The surface covered by this antibody Fv comprised an exposed strand of the target, a DUF1450 domain-containing protein from Bacilli, together with neighbouring loops and short helical stretches. A prediction model generated all the structures and binding outcomes reported here; none was measured.

Target: MGIIIEVCDYNLLSAMKLEKIFDRPDIAVMSYDCMNFCGMCSMGPYAMVNGQRVFGKTIDDCISKIKAVVEKELQELDNLY

Starting Fv: VH: QVQLVQSGAEVKKPGSSVKVSCKASGGTLSNSTISWVRQAPGQGLEWMGWIIPSSGSTNYAQKFQGRVIITADESSNTAYMELNSLKSEDTAVYYCAKRGPSIYYYGGGQTQTDPGIWGQGTMVTVSS VL: DIVLTQTPLSLPVSLGDQASISCRSSQSLVSSYVVGLFHWYLQKPGQSPKLLIYKVSNRASGVPDRFSGSGSGTDFTLKISRVEAEDLGVYFCSQSDFDRRITFGAGTKLELK

Folding the sequences together gives this model.
Amino acid sequence: MGIIIEVCDYNLLSAMKLEKIFDRPDIAVMSYDCMNFCGMCSMGPYAMVNGQRVFGKTIDDCISKIKAVVEKELQELDNLY
Amino acid sequence: QVQLVQSGAEVKKPGSSVKVSCKASGGTLSNSTISWVRQAPGQGLEWMGWIIPSSGSTNYAQKFQGRVIITADESSNTAYMELNSLKSEDTAVYYCAKRGPSIYYYGGGQTQTDPGIWGQGTMVTVSS
Amino acid sequence: DIVLTQTPLSLPVSLGDQASISCRSSQSLVSSYVVGLFHWYLQKPGQSPKLLIYKVSNRASGVPDRFSGSGSGTDFTLKISRVEAEDLGVYFCSQSDFDRRITFGAGTKLELK
Repeated sequence: MGIIIEVCDYNLLSAMKLEKIFDRPDIAVMSYDCMNFCGMCSMGPYAMVNGQRVFGKTIDDCISKIKAVVEKELQELDNLY
Repeated sequence: QVQLVQSGAEVKKPGSSVKVSCKASGGTLSNSTISWVRQAPGQGLEWMGWIIPSSGSTNYAQKFQGRVIITADESSNTAYMELNSLKSEDTAVYYCAKRGPSIYYYGGGQTQTDPGIWGQGTMVTVSS
Repeated sequence: DIVLTQTPLSLPVSLGDQASISCRSSQSLVSSYVVGLFHWYLQKPGQSPKLLIYKVSNRASGVPDRFSGSGSGTDFTLKISRVEAEDLGVYFCSQSDFDRRITFGAGTKLELK
């Protein structure tokens, strides 16, 4: 399992069809009820990438930052294998 | 397949309490939110509250605040709803429901959905 | 609390008809960076409710593609392109708001003429 992107169901980012944006066999997108992150969902667009918190000022900004983290993580996985 | 199996029907007197159980089989409650919803005869659905079993966090509908207690026991994979100070208006079918679907995407564009499921319901009749 | 208003409350149909059910929220389910969860359930006679459409437009597992959901903000619609006998029953909309409080619409009974 390569990369896991996790999104709170109540965050607007969850409506962006991230599984279509990150359509790769080594990426999993999971959408959860936001149980452990009280308040974070209301502070702005937000996701977790392999446990790393990623915030954006706008939805587009957040998606760009997620892409950057994913690219970095894919590079590191390629270097290991 | 996760199934929710509820305890059997109960007949109660006004002023008493009822505790309905909801046991999950074929999966765990720990990764879910468990809601309790009731339906009076011939009426619609009324949310009572939920619990997140992993943390014990609860949220109760205003109408039931102070009368309802929702708990969960992860070791027995069972959630409970206790309704106190019963009145005839509390006659209803009581349902537990596991939180609805999560979108899971694994390799190659696959989408996995964990469908929300409801227990079979527990009839509670409150009469003199 | 957010009130969901379903229309119609009763929808008589013939088999093969297209059916459309509306659910209107008293408040927008979209606020800043959060979105409330909106679902449709079907309750057949003598059965528990069953999830039909989740998060506005996503069909639950095993739900035929003649069911579709749409909408945003305050206005939501469930459509059935060709009603079959197994589709008869009561349809409920539901929402979970930003505080995760849940409400249901009053229901729409889909029944034969």

Antibody residues are marked HC (heavy chain) or LC (light chain) and numbered sequentially along each chain; unmarked residues are the target's. Initially, CDR-H3 formed backbone hydrogen bonds with strand residues Val29 and Ser31, while CDR-L1 and CDR-L3 gathered around Tyr10. Each trial was compared with the template, the best design up to that point.

Trial 1 combined HC N31R, S102N and G109L, at residues that grazed Met35, Ser31/Tyr32 and Asp23, respectively, with LC K55Q, whose lysine bonded to Asp9 and Ser31. Predicted binding was weaker, and no reliable pose emerged. Neutral glutamine could not retain the salt bridge to Asp9, a possible cause.

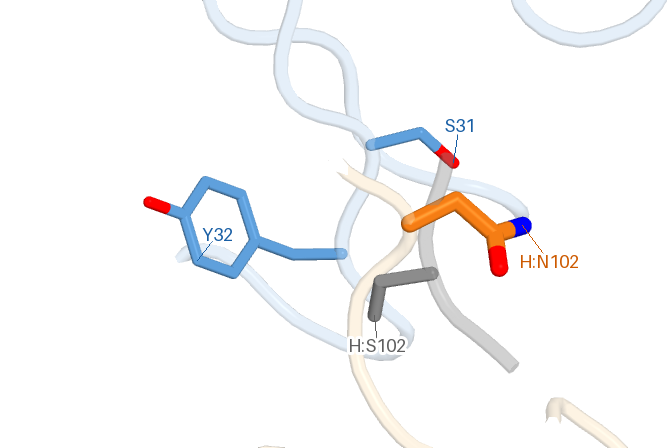
HC S102N beside Ser31 and Tyr32, with the old side chain gray, the new one orange and target residues blue. Throughout, dashed lines are the polar contacts of just the one model drawn; the text follows the consensus of the predictions, so the two can differ.

Trial 2 introduced HC T33V and S102L and LC L37M. The threonine had brushed Asp33 and Met35, the serine lay by the strand, and the leucine rested against Asp9 and Tyr10. Predicted affinity was lower. The model could not place the variant confidently, leaving the cause unresolved.

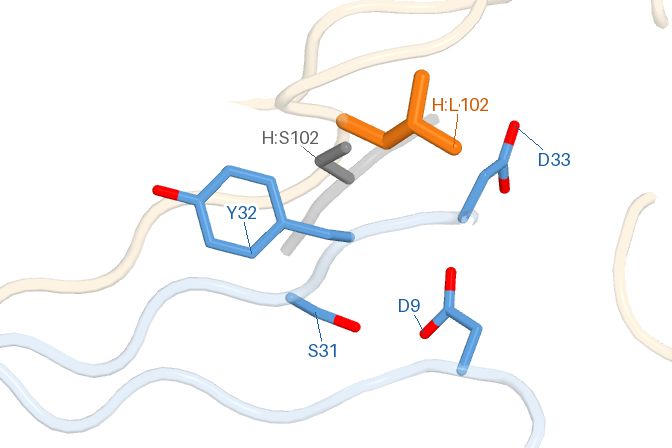
HC S102L near Asp9, Ser31, Tyr32 and Asp33.

Trial 3 revisited HC Ser102 and LC Leu37 with S102T and L37P, adding HC S55T, which had no stable contact, and LC S32E, at the edge of Leu12. The result was a predicted gain, and all four substitutions were kept. LC Pro37 retained the leucine's partners, while HC Thr102 took over the backbone bond to Ser31 from HC Ile103. Threonine favors extended backbones and may have suited strand pairing, although its contribution was not isolated.

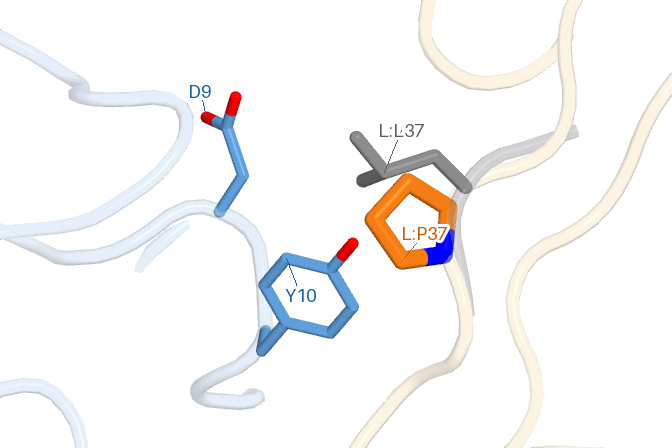
LC L37P against Asp9 and Tyr10.

In trial 4, HC P101E replaced a proline lying against Met30 and Tyr32, while LC D97N and R100V altered a marginal and a closer neighbour of Tyr10. Predicted binding was far weaker, with no dependable pose. Glutamate may have been unwelcome near acidic Asp9 and Asp33, particularly with an arginine also removed.

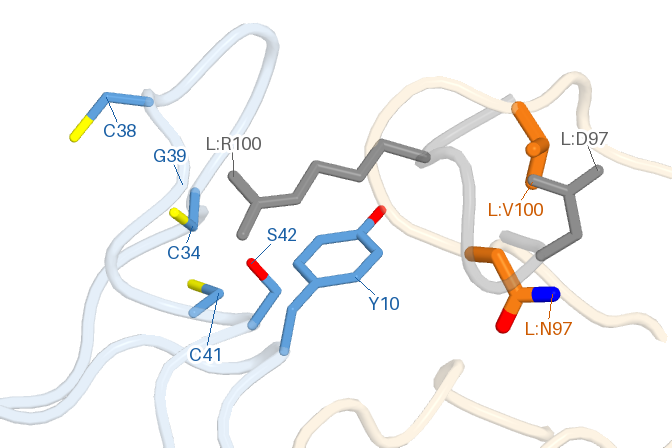
LC R100V and D97N, with Tyr10, Cys34 and Cys41 among the surrounding residues.

Trial 5 made HC Y106I, where tyrosine covered Asp23, Arg24 and Pro25, and LC G36I and F98L, at positions without steady contacts. Predicted affinity was higher, and this became the template. HC Ile106 only skimmed Ile27 and Ala28, but both new LC side chains met Tyr10. LC Ser96 and Asp97 gained backbone hydrogen bonds to Tyr10, and LC Arg100 paired with Asp33. Fuller enclosure of the aromatic ring plausibly helped.

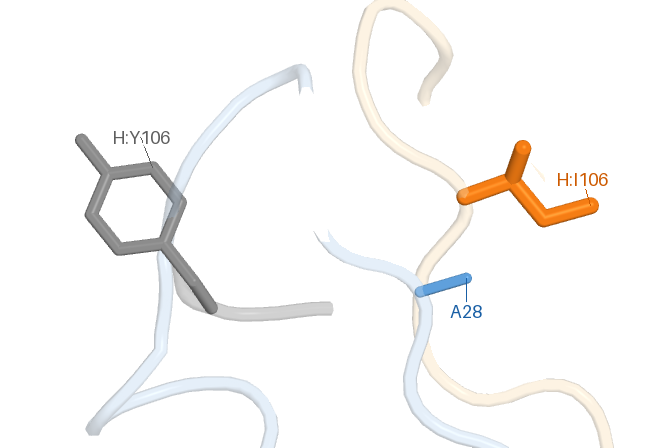
HC Y106I near Ala28, with the old binder laid onto the new pose.

Trial 6 paired HC Y104L with LC V34Y. The outgoing tyrosine touched Glu19, Val29 and Ser31 and bonded to the Val29 backbone; the valine touched Ser42. By the model, the variant was more likely to bind, and both substitutions were carried forward. LC Tyr34 stayed on Ser42, HC Leu104 and Thr102 settled against Met30, and HC Thr33 and Arg99 reached Met35. Nonpolar contact with these methionines may have outweighed the loss of backbone bonds, including that of HC Thr102.

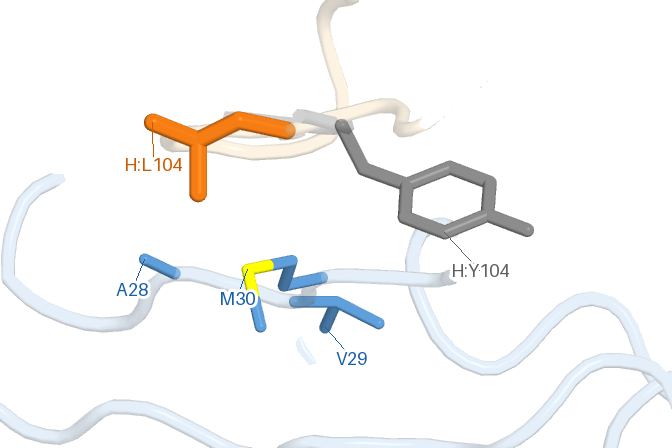
HC Y104L by Ala28, Val29 and Met30, with the old binder superimposed on the new pose.

Trial 7 tested HC N31S, S57T and Q112P, all at positions lacking persistent target contact. Predicted binding was weaker. The replacements also stayed clear of the target, so contacts offered no explanation.

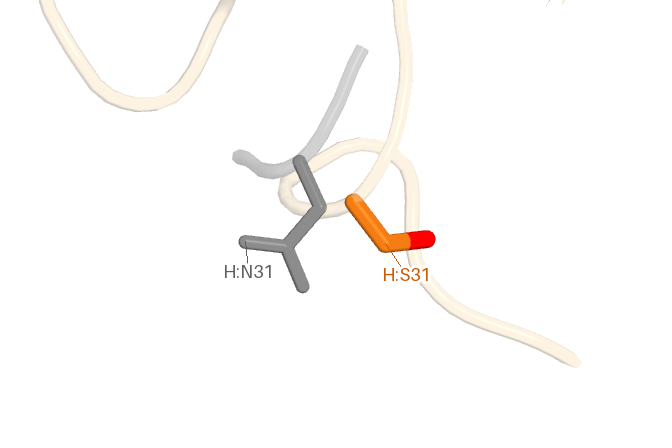
HC N31S, with no target residue close enough to be drawn.

Trial 8 combined HC R99L with LC Y33G, N58S and D97N. The arginine had engaged Asp33 and Met35, the tyrosine Met43 and Gly44, the asparagine Lys17, and the aspartate Tyr10. A large predicted loss followed. The pose shifted: HC Leu99 and LC Ser58 made no lasting contact, LC Gly33 and Asn97 only grazed the target, and LC Val35 released Tyr10. Losing a salt bridge and loosening the hold on Tyr10 probably both contributed.

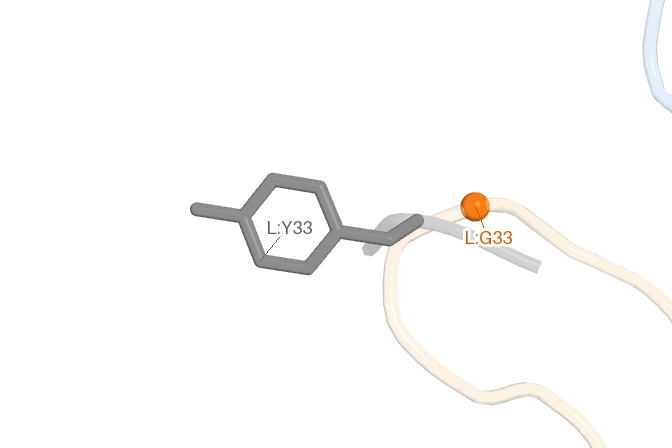
LC Y33G, with the old binder laid onto the new pose and no target residue near enough to draw.

Trial 9 comprised HC I103Q, at a residue backbone-bonded to Ser31; HC G108S, loosely adjoining Glu19, Lys20, Phe22 and Asp23; and LC P37Y, against Asp9 and Tyr10. Predicted affinity was much lower, and the pose was uncertain. Tyrosine may have overfilled the proline's space, or the CDR-H3 turn may have needed glycine.

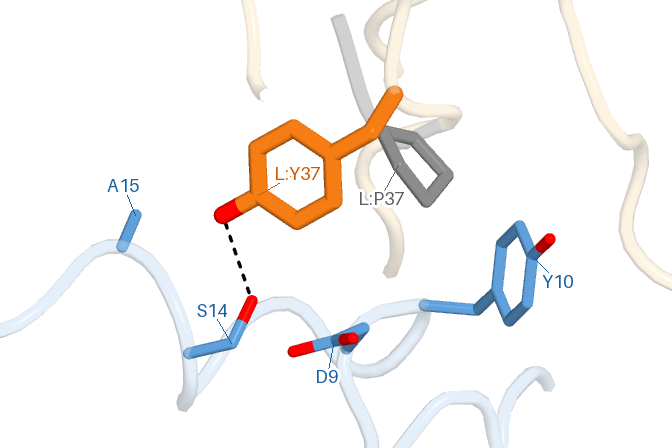
LC P37Y near Asp9, Tyr10, Ser14 and Ala15.

Trial 10 introduced HC Y105R and LC S31N and R100Y. The tyrosine had rested on Glu19 and Val29, the serine skirted Leu12, and the arginine touched Tyr10, Cys34, Met35 and Phe37. The variant was far less likely to bind, by the model. Yet HC Arg105 added a salt bridge to Asp23 and bonds to the Arg24 and Ile27 backbones, and LC Tyr100 still reached Tyr10 and Met35. These contacts did not explain the outcome, although the positive charge at LC position 100 was gone and HC Trp50 and Arg99 had left Met35.

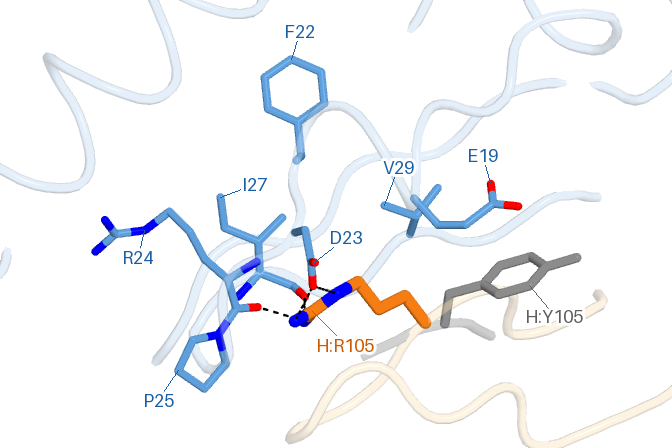
HC Y105R among Glu19, Asp23, Arg24, Ile27 and Val29.

In trial 11, HC N31S was paired with HC T55D; neither original residue held a steady contact. Predicted affinity was lower. Neither replacement engaged the target, and small shifts elsewhere, including HC Thr33 leaving Met35, gave no clear reason. N31S was shared with trial 7 but never tested alone.

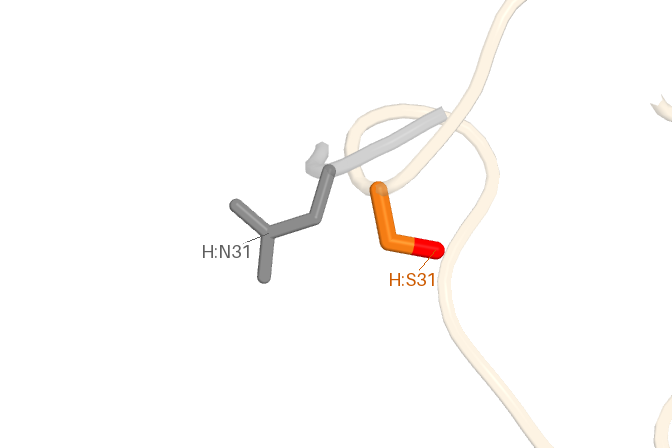
HC N31S, again without a target residue within drawing range.

Trial 12 made HC G108Y beside Asp23, LC N58V at the hydrogen bond to Lys17, and LC R100P at the arginine spanning Tyr10 and Met35. Predicted binding was much weaker, and no trustworthy complex was obtained. Valine and proline lack polar side-chain groups, and tyrosine may have crowded the glycine's turn.

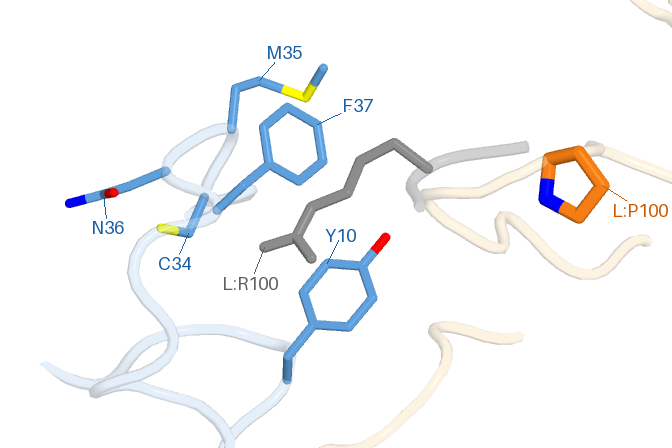
LC R100P near Tyr10, Cys34, Met35 and Phe37, with the variant laid onto the earlier pose.

Trial 13 joined the non-contacting HC S57T with HC G100L and P101I. The glycine had lightly touched Asp33, and the proline Asp9 and Ser31 to Asp33. This gave a predicted gain and a new template. HC Thr57 and Leu100 made no steady contact, but HC Ile101 lay against Asp33 and bonded to its backbone. Unlike proline, isoleucine has an amide hydrogen to donate, which may have extended strand pairing without the charge of the glutamate tried earlier. HC Gly108 also bonded to Asp23, and LC Arg100 regained its salt bridge to Asp33.

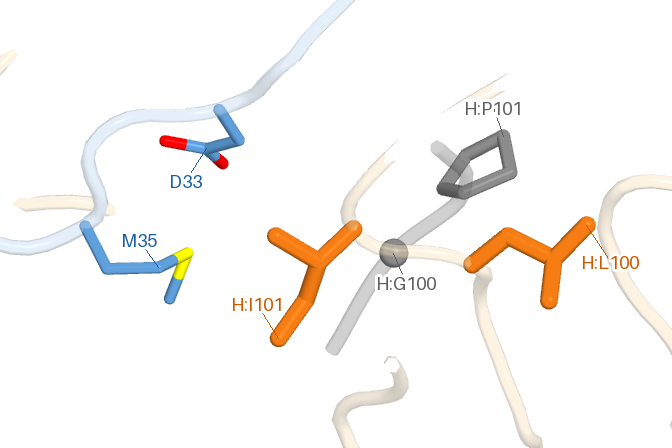
HC P101I and G100L beside Asp33 and Met35.

Trial 14 tested HC W50Y, R99Y, T102K and I103L, whose original residues engaged Met35, Asp33, Met30/Tyr32 and the Ser31 backbone, respectively. Predicted affinity fell sharply. HC Leu103 preserved the backbone bond, but both tyrosines lost contact, HC Lys102 merely brushed the strand, and HC Ile101 let go of Asp33. The weakened grip around Asp33 was a likely cause.

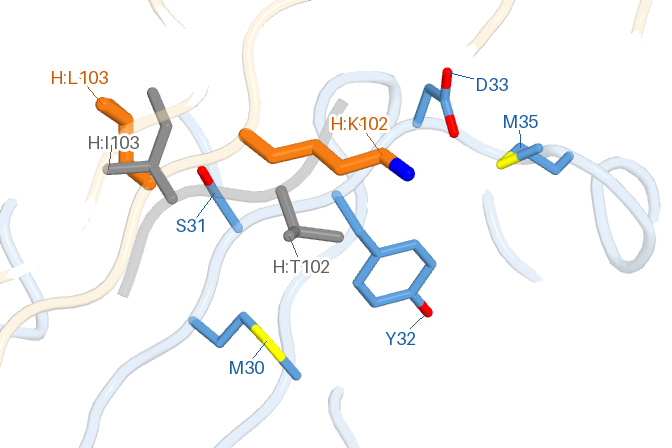
HC T102K and I103L along Met30, Ser31, Tyr32 and Asp33.

Trial 15 combined HC T102N, against Met30 and Tyr32, with LC Y34Q, against Ser42, and LC K55R and R100K, at the salt bridges to Asp9 and Asp33. The outcome was a large predicted loss, without a credible pose. Charge was conserved, so side-chain geometry or lost nonpolar contact may have been responsible.

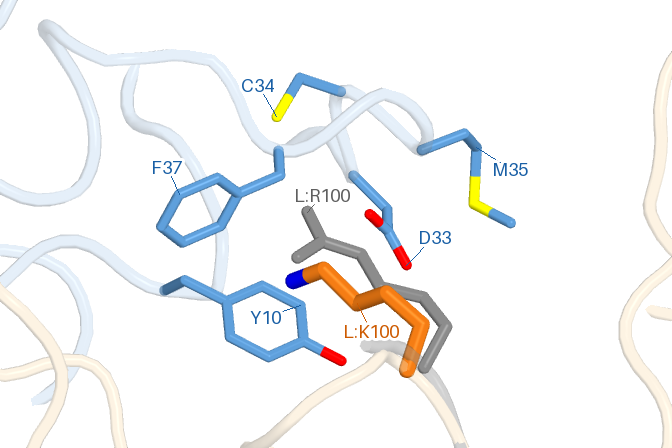
LC R100K near Tyr10, Asp33 and Met35, with the variant placed on the earlier pose.

The best design overall came from trial 13 and retained the substitutions of trials 3, 5 and 6. Its interface was modelled with confidence, and its predicted binding was far stronger than that of the starting Fv.

Final Fv: VH: QVQLVQSGAEVKKPGSSVKVSCKASGGTLSNSTISWVRQAPGQGLEWMGWIIPSTGTTNYAQKFQGRVIITADESSNTAYMELNSLKSEDTAVYYCAKRLITILYIGGGQTQTDPGIWGQGTMVTVSS VL: DIVLTQTPLSLPVSLGDQASISCRSSQSLVSEYYVIPFHWYLQKPGQSPKLLIYKVSNRASGVPDRFSGSGSGTDFTLKISRVEAEDLGVYFCSQSDLDRRITFGAGTKLELK

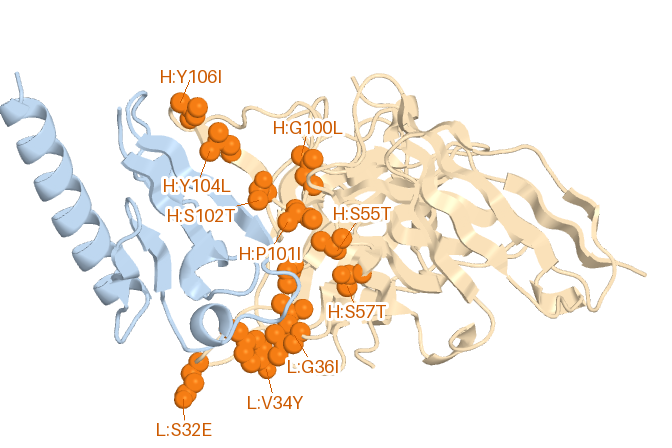
The final complex, with the target pale blue, the binder pale orange and side chains differing from the start as orange spheres.

Overall, the predictions favored an extended CDR-H3 pairing with the target's backbone through HC Ile101, Ile103 and Tyr105, at Asp33, Ser31 and Val29. They favored nonpolar cover for Met30 from HC Thr102 and Leu104, and for Met35 from HC Thr33, Trp50 and Ile52. Tyr10 was best enclosed by compact nonpolar residues, LC Val35, Pro37 and Leu98, with hydrogen bonds from LC Val35, Ser96 and Asp97. The acidic residues were matched by LC Lys55 at Asp9 and by HC Arg99 and LC Arg100 at Asp33.

Because substitutions were always tested together, the cautions apply to combinations. The predictions disfavored every variant that replaced one of those basic residues, even conservatively, as well as those with a side chain at HC Gly108, glutamate at HC position 101, anything larger than threonine at HC position 102, or methionine or tyrosine at LC position 37.